Fitting a nanobody to a GIY-YIG nuclease

A tryptophan sits on a loop of this target, a GIY-YIG nuclease family protein from Ruoffia. Just before it runs a helix bearing a phenylalanine and two lysines, so the site offers both aromatic rings and positive charge.

The target sequence: MDKKSRKQLINEYKNRKPEMGIISIKNNSTKERFLDISKSIQADLNSHRFKLKANWHPNHRIQVIWNEHSEADFEFSVIKELEYEDSTVDYTEKLEAILMECLEADHYASRLNKE

The starting nanobody: QVQLQESGGGLVQAGGSLRLSCAASGGTSSISFMAWFRQAPGKAREFAAGIDLSTGITDYEDSVKGRFTISRDNAKNTMYLQMNSLKPEDTAVYYCAARDEDDDDEPDPGPRVKYWGKGTQVTVSS

The predicted pose of the binder on its target:
């Protein structure tokens, strides 16, 4: 080892292989579900929550319903995980394919990252 | 009420570093979120980094993750943006922004910032 601690090496490994998949932000009152691909699930969910709470989210529709409803009406979740081995590979196309399947399956779903 | 004052901008070579400061004064006790926005020539003003003052949770635009770090000095009501590994595309006017918790404003297409600073120019040369 290059003189790094075992704890430091474990943390570097964890940071290199984030969970990927399809994230979902759903309002239970309107049934609307906003979906996006994610190459770092928890980081992306935290970022969306931050922007919604700050009233700075770029998706106009989700920001409107966030402002009109209680935060408790929203569920932040992962609806599909992508298993992968090589973190250097670009999984955008695989993630987009999974996203399209999720969108086709749910009448109330729309893309978070398209306005 | 709330006044925001930026400092620390300037001219720097690519690969260099700058630290921006934003001092908040006035009725600052209600401020719940602070952020840096930036506006490159000919472009819209865009979010770069932000911090939730109650939780300490931060957020970054993808193009600055790993290079920029937002922080706060609780004792001075000052927010900082440490900018490392600067690139020419980071050239912009950087604005300090703040929002309190007490407003549910009607949505609009842009960011809904309650208080803006005057901006500070950052220029990164190749």
């Amino acid at each position: 080892m290059d003189k790094k601690s075992r704890k430091q090496l474990i943390n570097e490994y964890k940071n290199r292989k984030p969970e990927m998949g399809i994230i979902s932000i759903k309002n239970n009152s309107t049934k609307e579900r906003f979906l996006d691909i994610s190459k770092s699930i928890q980081a992306d969910l935290n970022s969306h929550r931050f922007k919604l709470k700050a009233n700075w989210h770029p998706n106009h529709r989700i920001q409107v319903i966030w402002n009109e409803h209680s935060e408790a009406d929203f569920e932040f979740s992962v609806i599909k995980e992508l298993e992968y081995e090589d973190s250097t590979v670009d999984y955008t196309e695989k993630l987009e394919a999974i996203l399209m399947e999720c969108l086709e399956a749910d009448h109330y779903a729309s893309r978070l990252n398209k306005e | 009420q709330v006044q925001l004052q930026e400092s620390g901008g300037g001219l720097v070579q690519a690969g260099g570093s700058l630290r921006l400061s934003c001092a908040a004064s006035g009725g600052t006790s209600s401020i719940s979120f602070m952020a840096w926005f930036r506006q490159a020539p000919g472009k819209a003003r865009e979010f770069a980094a932000g911090i939730d003052l109650s939780t300490g949770i931060t957020d970054y635009e993808d193009s600055v993750k790993g290079r920029f770090t937002i922080s706060r000095d609780n004792a001075k009501n000052t927010m900082y943006l440490q900018m490392n590994s600067l690139k020419p595309e980071d050239t912009a006017v950087y604005y300090c922004a703040a929002r309190d918790e007490d407003d549910d404003d009607e949505p609009d297409p842009g960011p809904r910032v309650k208080y803006w600073g005057k901006g500070t120019q950052v220029t990164v040369s190749s």

All structures and binding effects here are computed, and only experiments could confirm them. Residues are numbered sequentially along each chain, without an antibody numbering scheme.

In the starting model, the nanobody's Phe33, Ala35, Phe37, Phe47 and Val113 surround the target's Trp56, while Phe33, Phe47 and Asp59 lie against the target's Phe50. Each candidate mutates the nanobody and is compared with the baseline, the best design so far.

The first candidate changes Lys114 to Gln in CDR3, and predicted affinity increases. The lysine has no steady partner, whereas glutamine's neutral amide hydrogen bonds to the backbone of the target's Asn55. That bond plausibly explains the gain, and Gln114 joins the baseline.

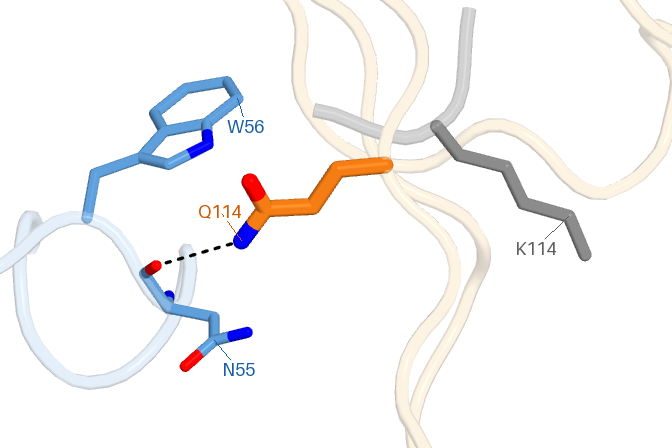
Lys114 to Gln beside the target's Asn55 and Trp56, with the old side chain gray, the new one orange and target residues blue. Throughout, dashed lines are the polar contacts of just the one model drawn; the text counts only contacts that most of the models share.

Next come Phe33 to Ala in CDR1 and Arg99 to Ala in CDR3, a pair predicted to bind far worse. In the baseline, Phe33 rests against the target's Phe50, Lys53, Ala54 and Trp56, and Arg99 hydrogen bonds to the backbone of Lys53 and Ala54. With both trimmed, no reliable complex emerges, and the blame cannot be divided.

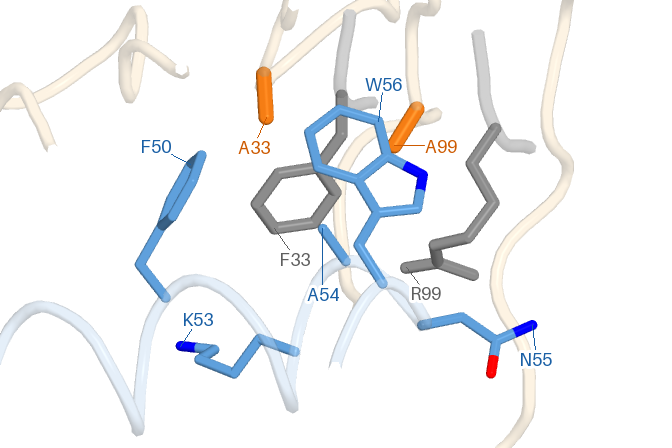
Phe33 to Ala and Arg99 to Ala, with the target's Phe50 and Lys53 through Trp56.

With Ser32 to Gly in CDR1 and Asp52 to Glu in CDR2, predicted affinity is higher. Position 32 makes no lasting contact either way. Asp52 only grazes the target's Phe50, but the longer glutamate reaches the target's Lys53 and forms a salt bridge. That is an appealing explanation, although the glycine could also contribute. Both mutations are kept.

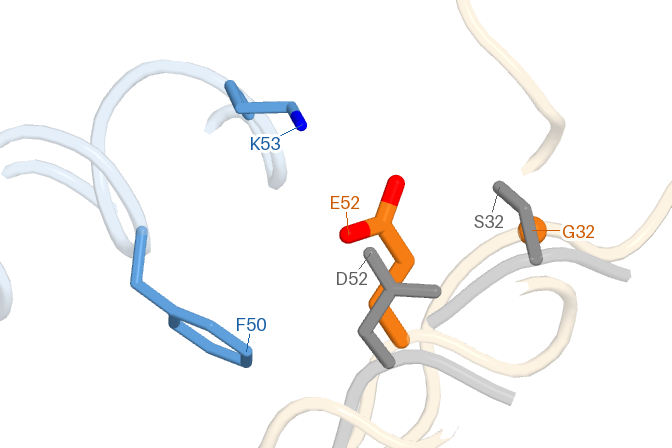
Asp52 to Glu and Ser32 to Gly, with the target's Phe50 and Lys53.

Phe33 to Ala on its own is expected to give a much weaker binder, and the model no longer settles on a convincing placement. The phenyl ring spans the target's helix and loop, from Phe50 to Trp56, and a methyl group presumably leaves too much of that space empty. Phe33 stays.

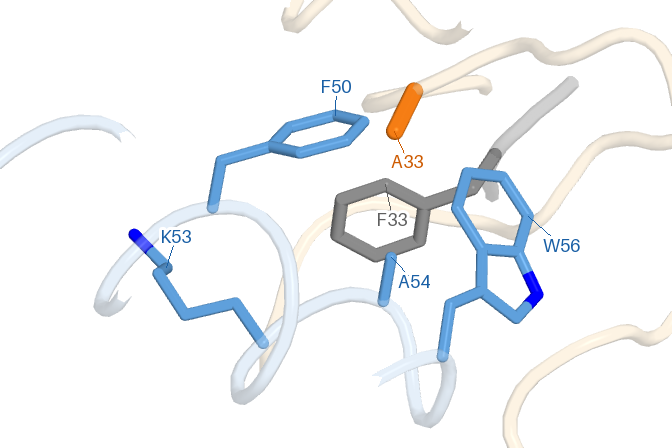
Phe33 to Ala, with the target's Phe50, Lys53, Ala54 and Trp56.

Pairing Phe33 to Thr with Asp59 to Glu in CDR2 lowers predicted affinity sharply. Threonine is small and partly polar, an unlikely substitute for the ring. Glutamate keeps the charge of Asp59, which hydrogen bonds to the target's Ser47 and forms a salt bridge with Lys51, but changes its reach. There is no dependable pose to inspect, so the glutamate's own effect remains unknown.

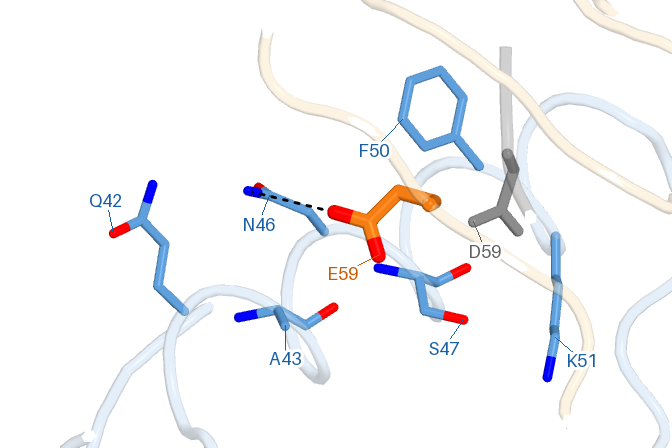
Asp59 to Glu, with nearby target residues including Ser47, Phe50 and Lys51.

Another candidate combines Asp59 to Ser with Gln114 to Tyr, and it is predicted to bind much worse. Serine preserves the hydrogen bond to the target's Ser47 but gives up the Lys51 salt bridge. Gln114, by now bonded to the target's Trp56, gives way to a tyrosine that lies against that ring and hydrogen bonds to Asn55. Elsewhere, the nanobody's Lys65 gains a salt bridge to the target's Asp44, while Arg99 loses contact with Asn55. These mixed changes do not readily explain so large a drop, and neither mutation is kept.

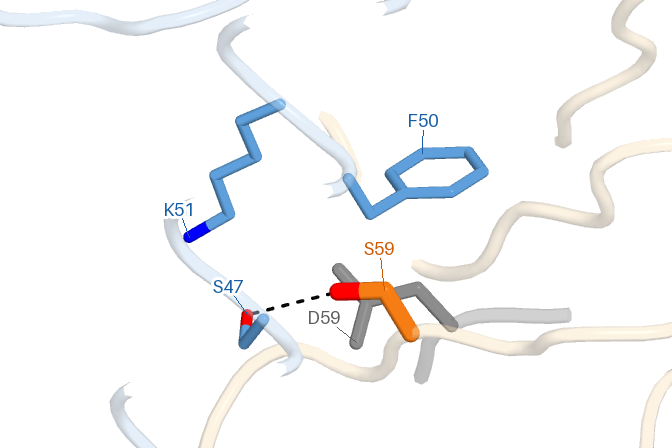
Asp59 to Ser, with the target's Ser47, Phe50 and Lys51.

Ile57 to Tyr, in CDR2, increases predicted affinity. Isoleucine merely brushes the target's Phe50. Tyrosine settles against both Phe50 and Asn46 and hydrogen bonds to the backbone of Ser47, while the nanobody's Glu52 also gains contact with Phe50. A broad ring with a polar tip seems well suited to this face of the helix, and Tyr57 is carried forward.

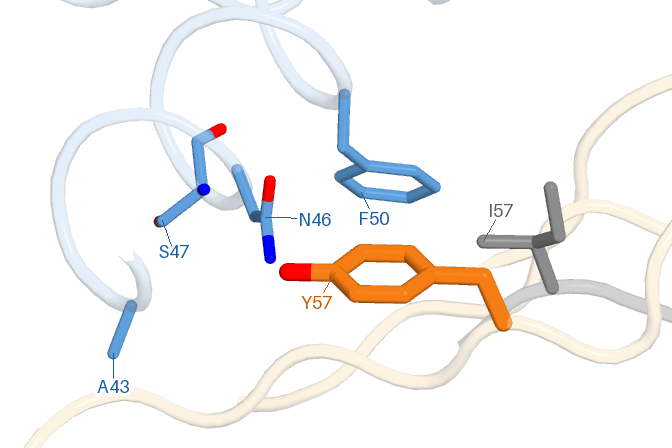
Ile57 to Tyr, with the target's Ala43, Asn46, Ser47 and Phe50.

When Phe33 to Ala is combined with Asp108 to Tyr in CDR3, predicted affinity decreases. This time the complex holds together, with Ala33 touching the target's Phe50 and Trp56 but missing Lys53 and Ala54. Tyr108 reaches the target's His69 and Ser70, where aspartate had no stable contact, and other CDR3 hydrogen bonds shift. Tyr57 or Tyr108 may cushion the loss of the phenylalanine, but the baseline stands.

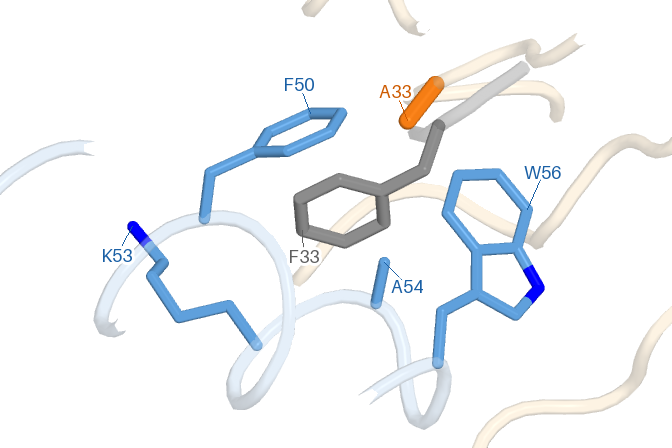
Phe33 to Ala, shown with the target's Phe50, Lys53, Ala54 and Trp56.

Arg99 to Ala together with Val113 to Lys, both in CDR3, is expected to make a stronger binder. Alanine gives up arginine's hydrogen bond to the backbone of the target's Ala54, but nestles against Ala54 and Trp56. Neither residue at 113 holds a contact in this setting. The nanobody's Gln114 switches its hydrogen bond from Trp56 back to the Asn55 backbone, and Arg112 loses its bond to the target's Asn67. A smaller residue at 99 may let the target's loop sit more comfortably, though neither mutation is tested alone. Both enter the baseline.

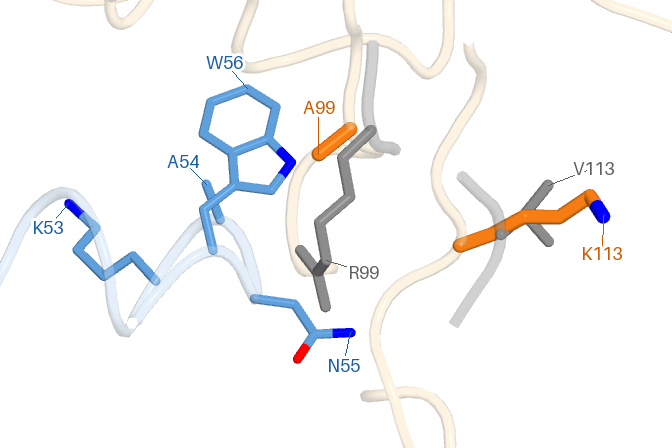
Arg99 to Ala and Val113 to Lys, with the target's Lys53, Ala54, Asn55 and Trp56.

Asp108 to Tyr by itself leaves predicted affinity essentially unchanged. The tyrosine again meets the target's His69 and Ser70, and the nanobody's Pro111 gains contact with the target's Asn67. Added contact at the edge of the site apparently earns little, so Asp108 remains.

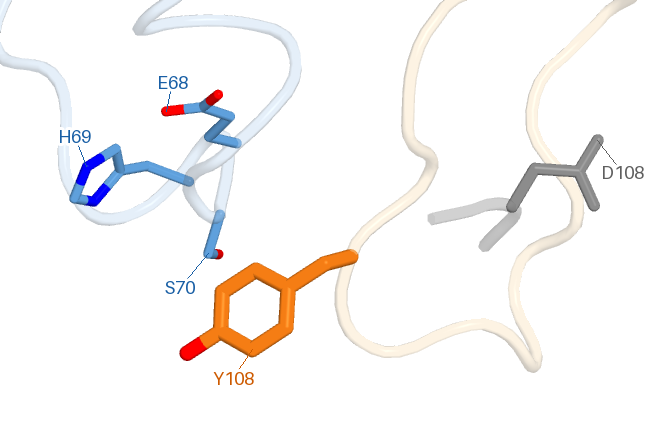
Asp108 to Tyr near the target's Glu68, His69 and Ser70, with the old binder laid onto the new pose.

With Ala99 to Ile and Pro111 to Asn, predicted affinity is far lower and no credible complex forms. Branched isoleucine might crowd the target's Ala54 and Trp56 in a way that alanine and flexible arginine avoid. Pro111 only skims the target's Asn55 and Asn67, but replacing it could loosen CDR3. Either mutation could be responsible.

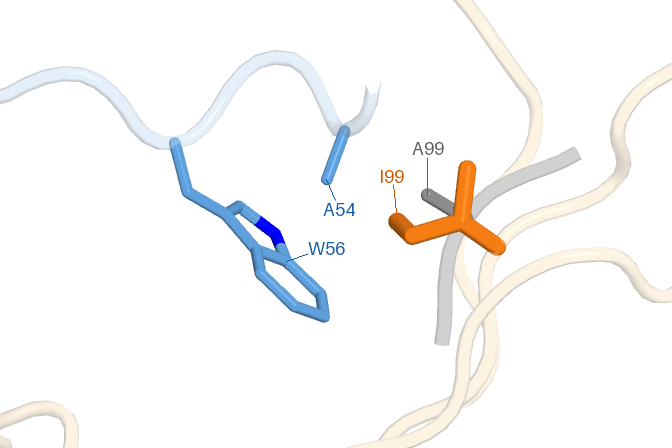
Ala99 to Ile, with the target's Ala54 and Trp56.

Ile51 to Pro, in CDR2, is predicted to bind far worse, leaving the nanobody's placement uncertain. Isoleucine's faint contact with the target's Phe50 hardly accounts for that. Proline restricts the backbone and lacks an amide hydrogen, so it may distort the segment that positions the nanobody's Glu52 and Tyr57.

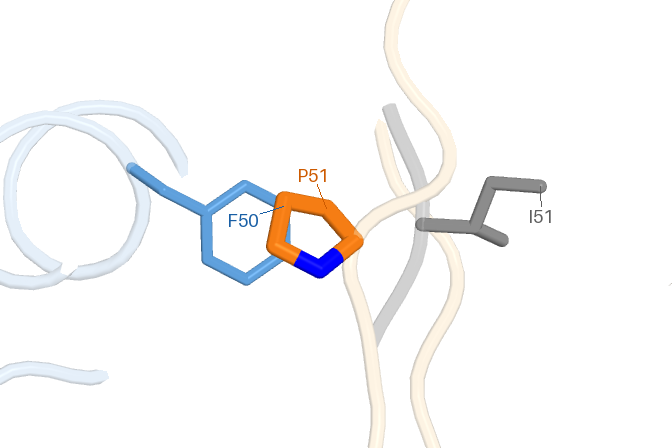
Ile51 to Pro near the target's Phe50, with the variant laid onto the earlier design's pose.

Predicted affinity decreases when Asp59 to Ser is tried alone. Serine still hydrogen bonds to the target's Ser47, but loses aspartate's close packing against Ser47 and Phe50. This baseline shows no salt bridge from Asp59 to the target's Lys51, so a poorer fit may be the cause, perhaps along with less negative charge near that lysine. Asp59 is retained.

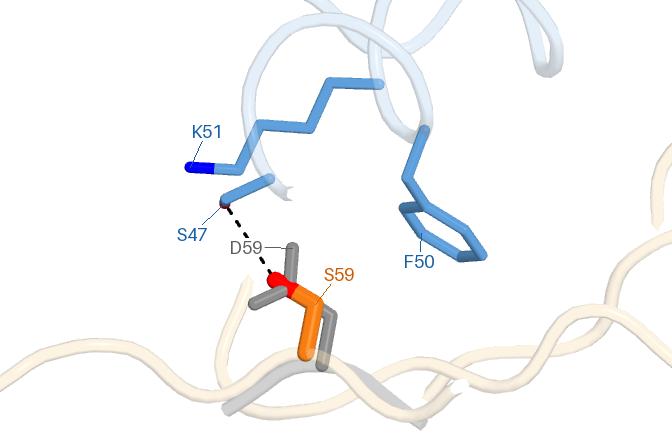
Asp59 to Ser beside the target's Ser47, Phe50 and Lys51.

Changing Tyr57 to Lys gives what is expected to be a far weaker binder, without a trustworthy pose. Tyrosine covers the target's Asn46 and Phe50 and hydrogen bonds to the backbone of Asn46 and Ser47. Lysine offers no flat surface, and its positive charge may be unwelcome on a helix that already carries Lys51 and Lys53.

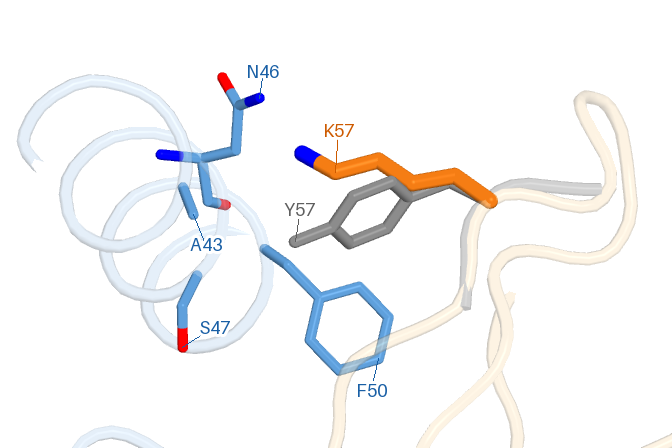
Tyr57 to Lys near the target's Asn46, Ser47 and Phe50, with the variant laid onto the earlier design's pose.

For Phe33 to Glu with Tyr57 to Gly, predicted affinity falls steeply. The pair removes two rings that flank the target's Phe50 and puts a charge into a largely nonpolar spot. The model finds no convincing way to dock it, and the two effects cannot be separated.

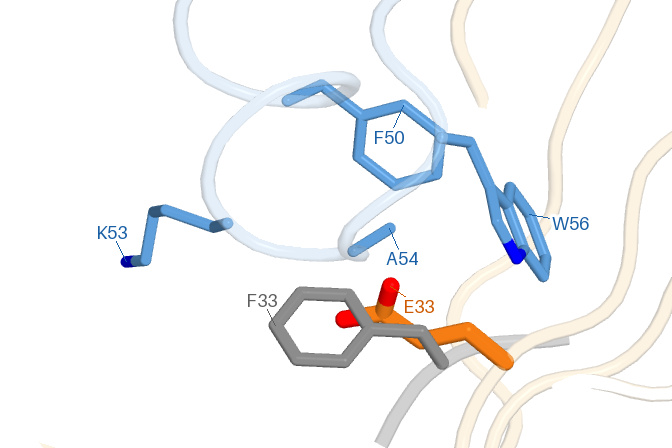
Phe33 to Glu, with the target's Phe50, Lys53, Ala54 and Trp56.

Tyr57 to Thr is predicted to bind worse. Like the original isoleucine, threonine has only glancing contact with the target's Phe50, and its hydroxyl seems too close to the backbone to replace tyrosine's hydrogen bonds. The nanobody's Asp59 regains its salt bridge to the target's Lys51, but that does not make up the difference. Tyr57 stays.

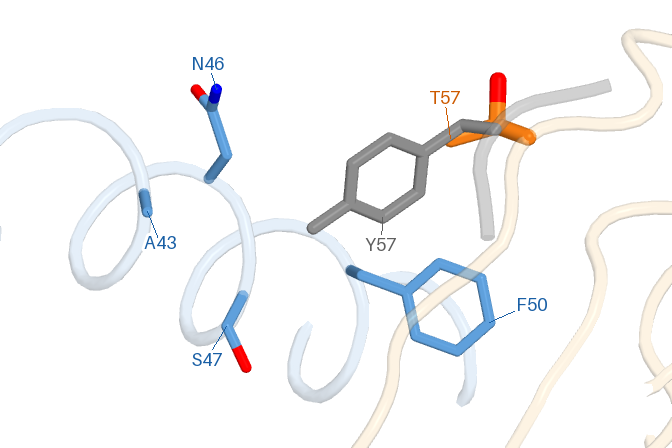
Tyr57 to Thr, with the target's Ala43, Asn46, Ser47 and Phe50.

The best design carries Ser32 to Gly, Asp52 to Glu, Ile57 to Tyr, Arg99 to Ala, Val113 to Lys and Lys114 to Gln. It is predicted to bind far better than the starting nanobody, with moderate confidence in the modelled interface.

Its sequence: QVQLQESGGGLVQAGGSLRLSCAASGGTSSIGFMAWFRQAPGKAREFAAGIELSTGYTDYEDSVKGRFTISRDNAKNTMYLQMNSLKPEDTAVYYCAAADEDDDDEPDPGPRKQYWGKGTQVTVSS

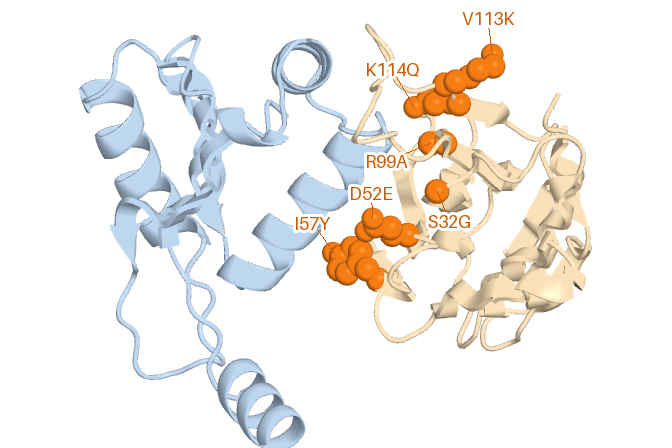
The final complex, with the target pale blue, the nanobody pale orange and side chains that differ from the start as orange spheres.

The predictions favor a binder that encloses the target's Phe50 and Trp56. On the nanobody, that means phenylalanine at 33 to span both, and tyrosine at 57 to cover the helix and bond to its backbone. Phe47 also meets Phe50, while Ala35, Phe37, Ala97 and Ala99 line the space around Trp56, though of these only position 99 is varied here.

Around that core, the models favor polar partners with the right reach. The nanobody's Glu52 and Glu61 pair with the target's Lys53 and Lys51 respectively, Asp59 fits against Ser47, and Arg112 and Gln114 hold the target's backbone from Lys53 to Asn55. The predictions argue against shrinking either ring at 33 or 57, or placing lysine at 57, serine at 59 or proline at 51. Isoleucine at 99, asparagine at 111 and tyrosine at 114 are suspect, but appear only in combinations, and a tyrosine at 108 brings no predicted benefit.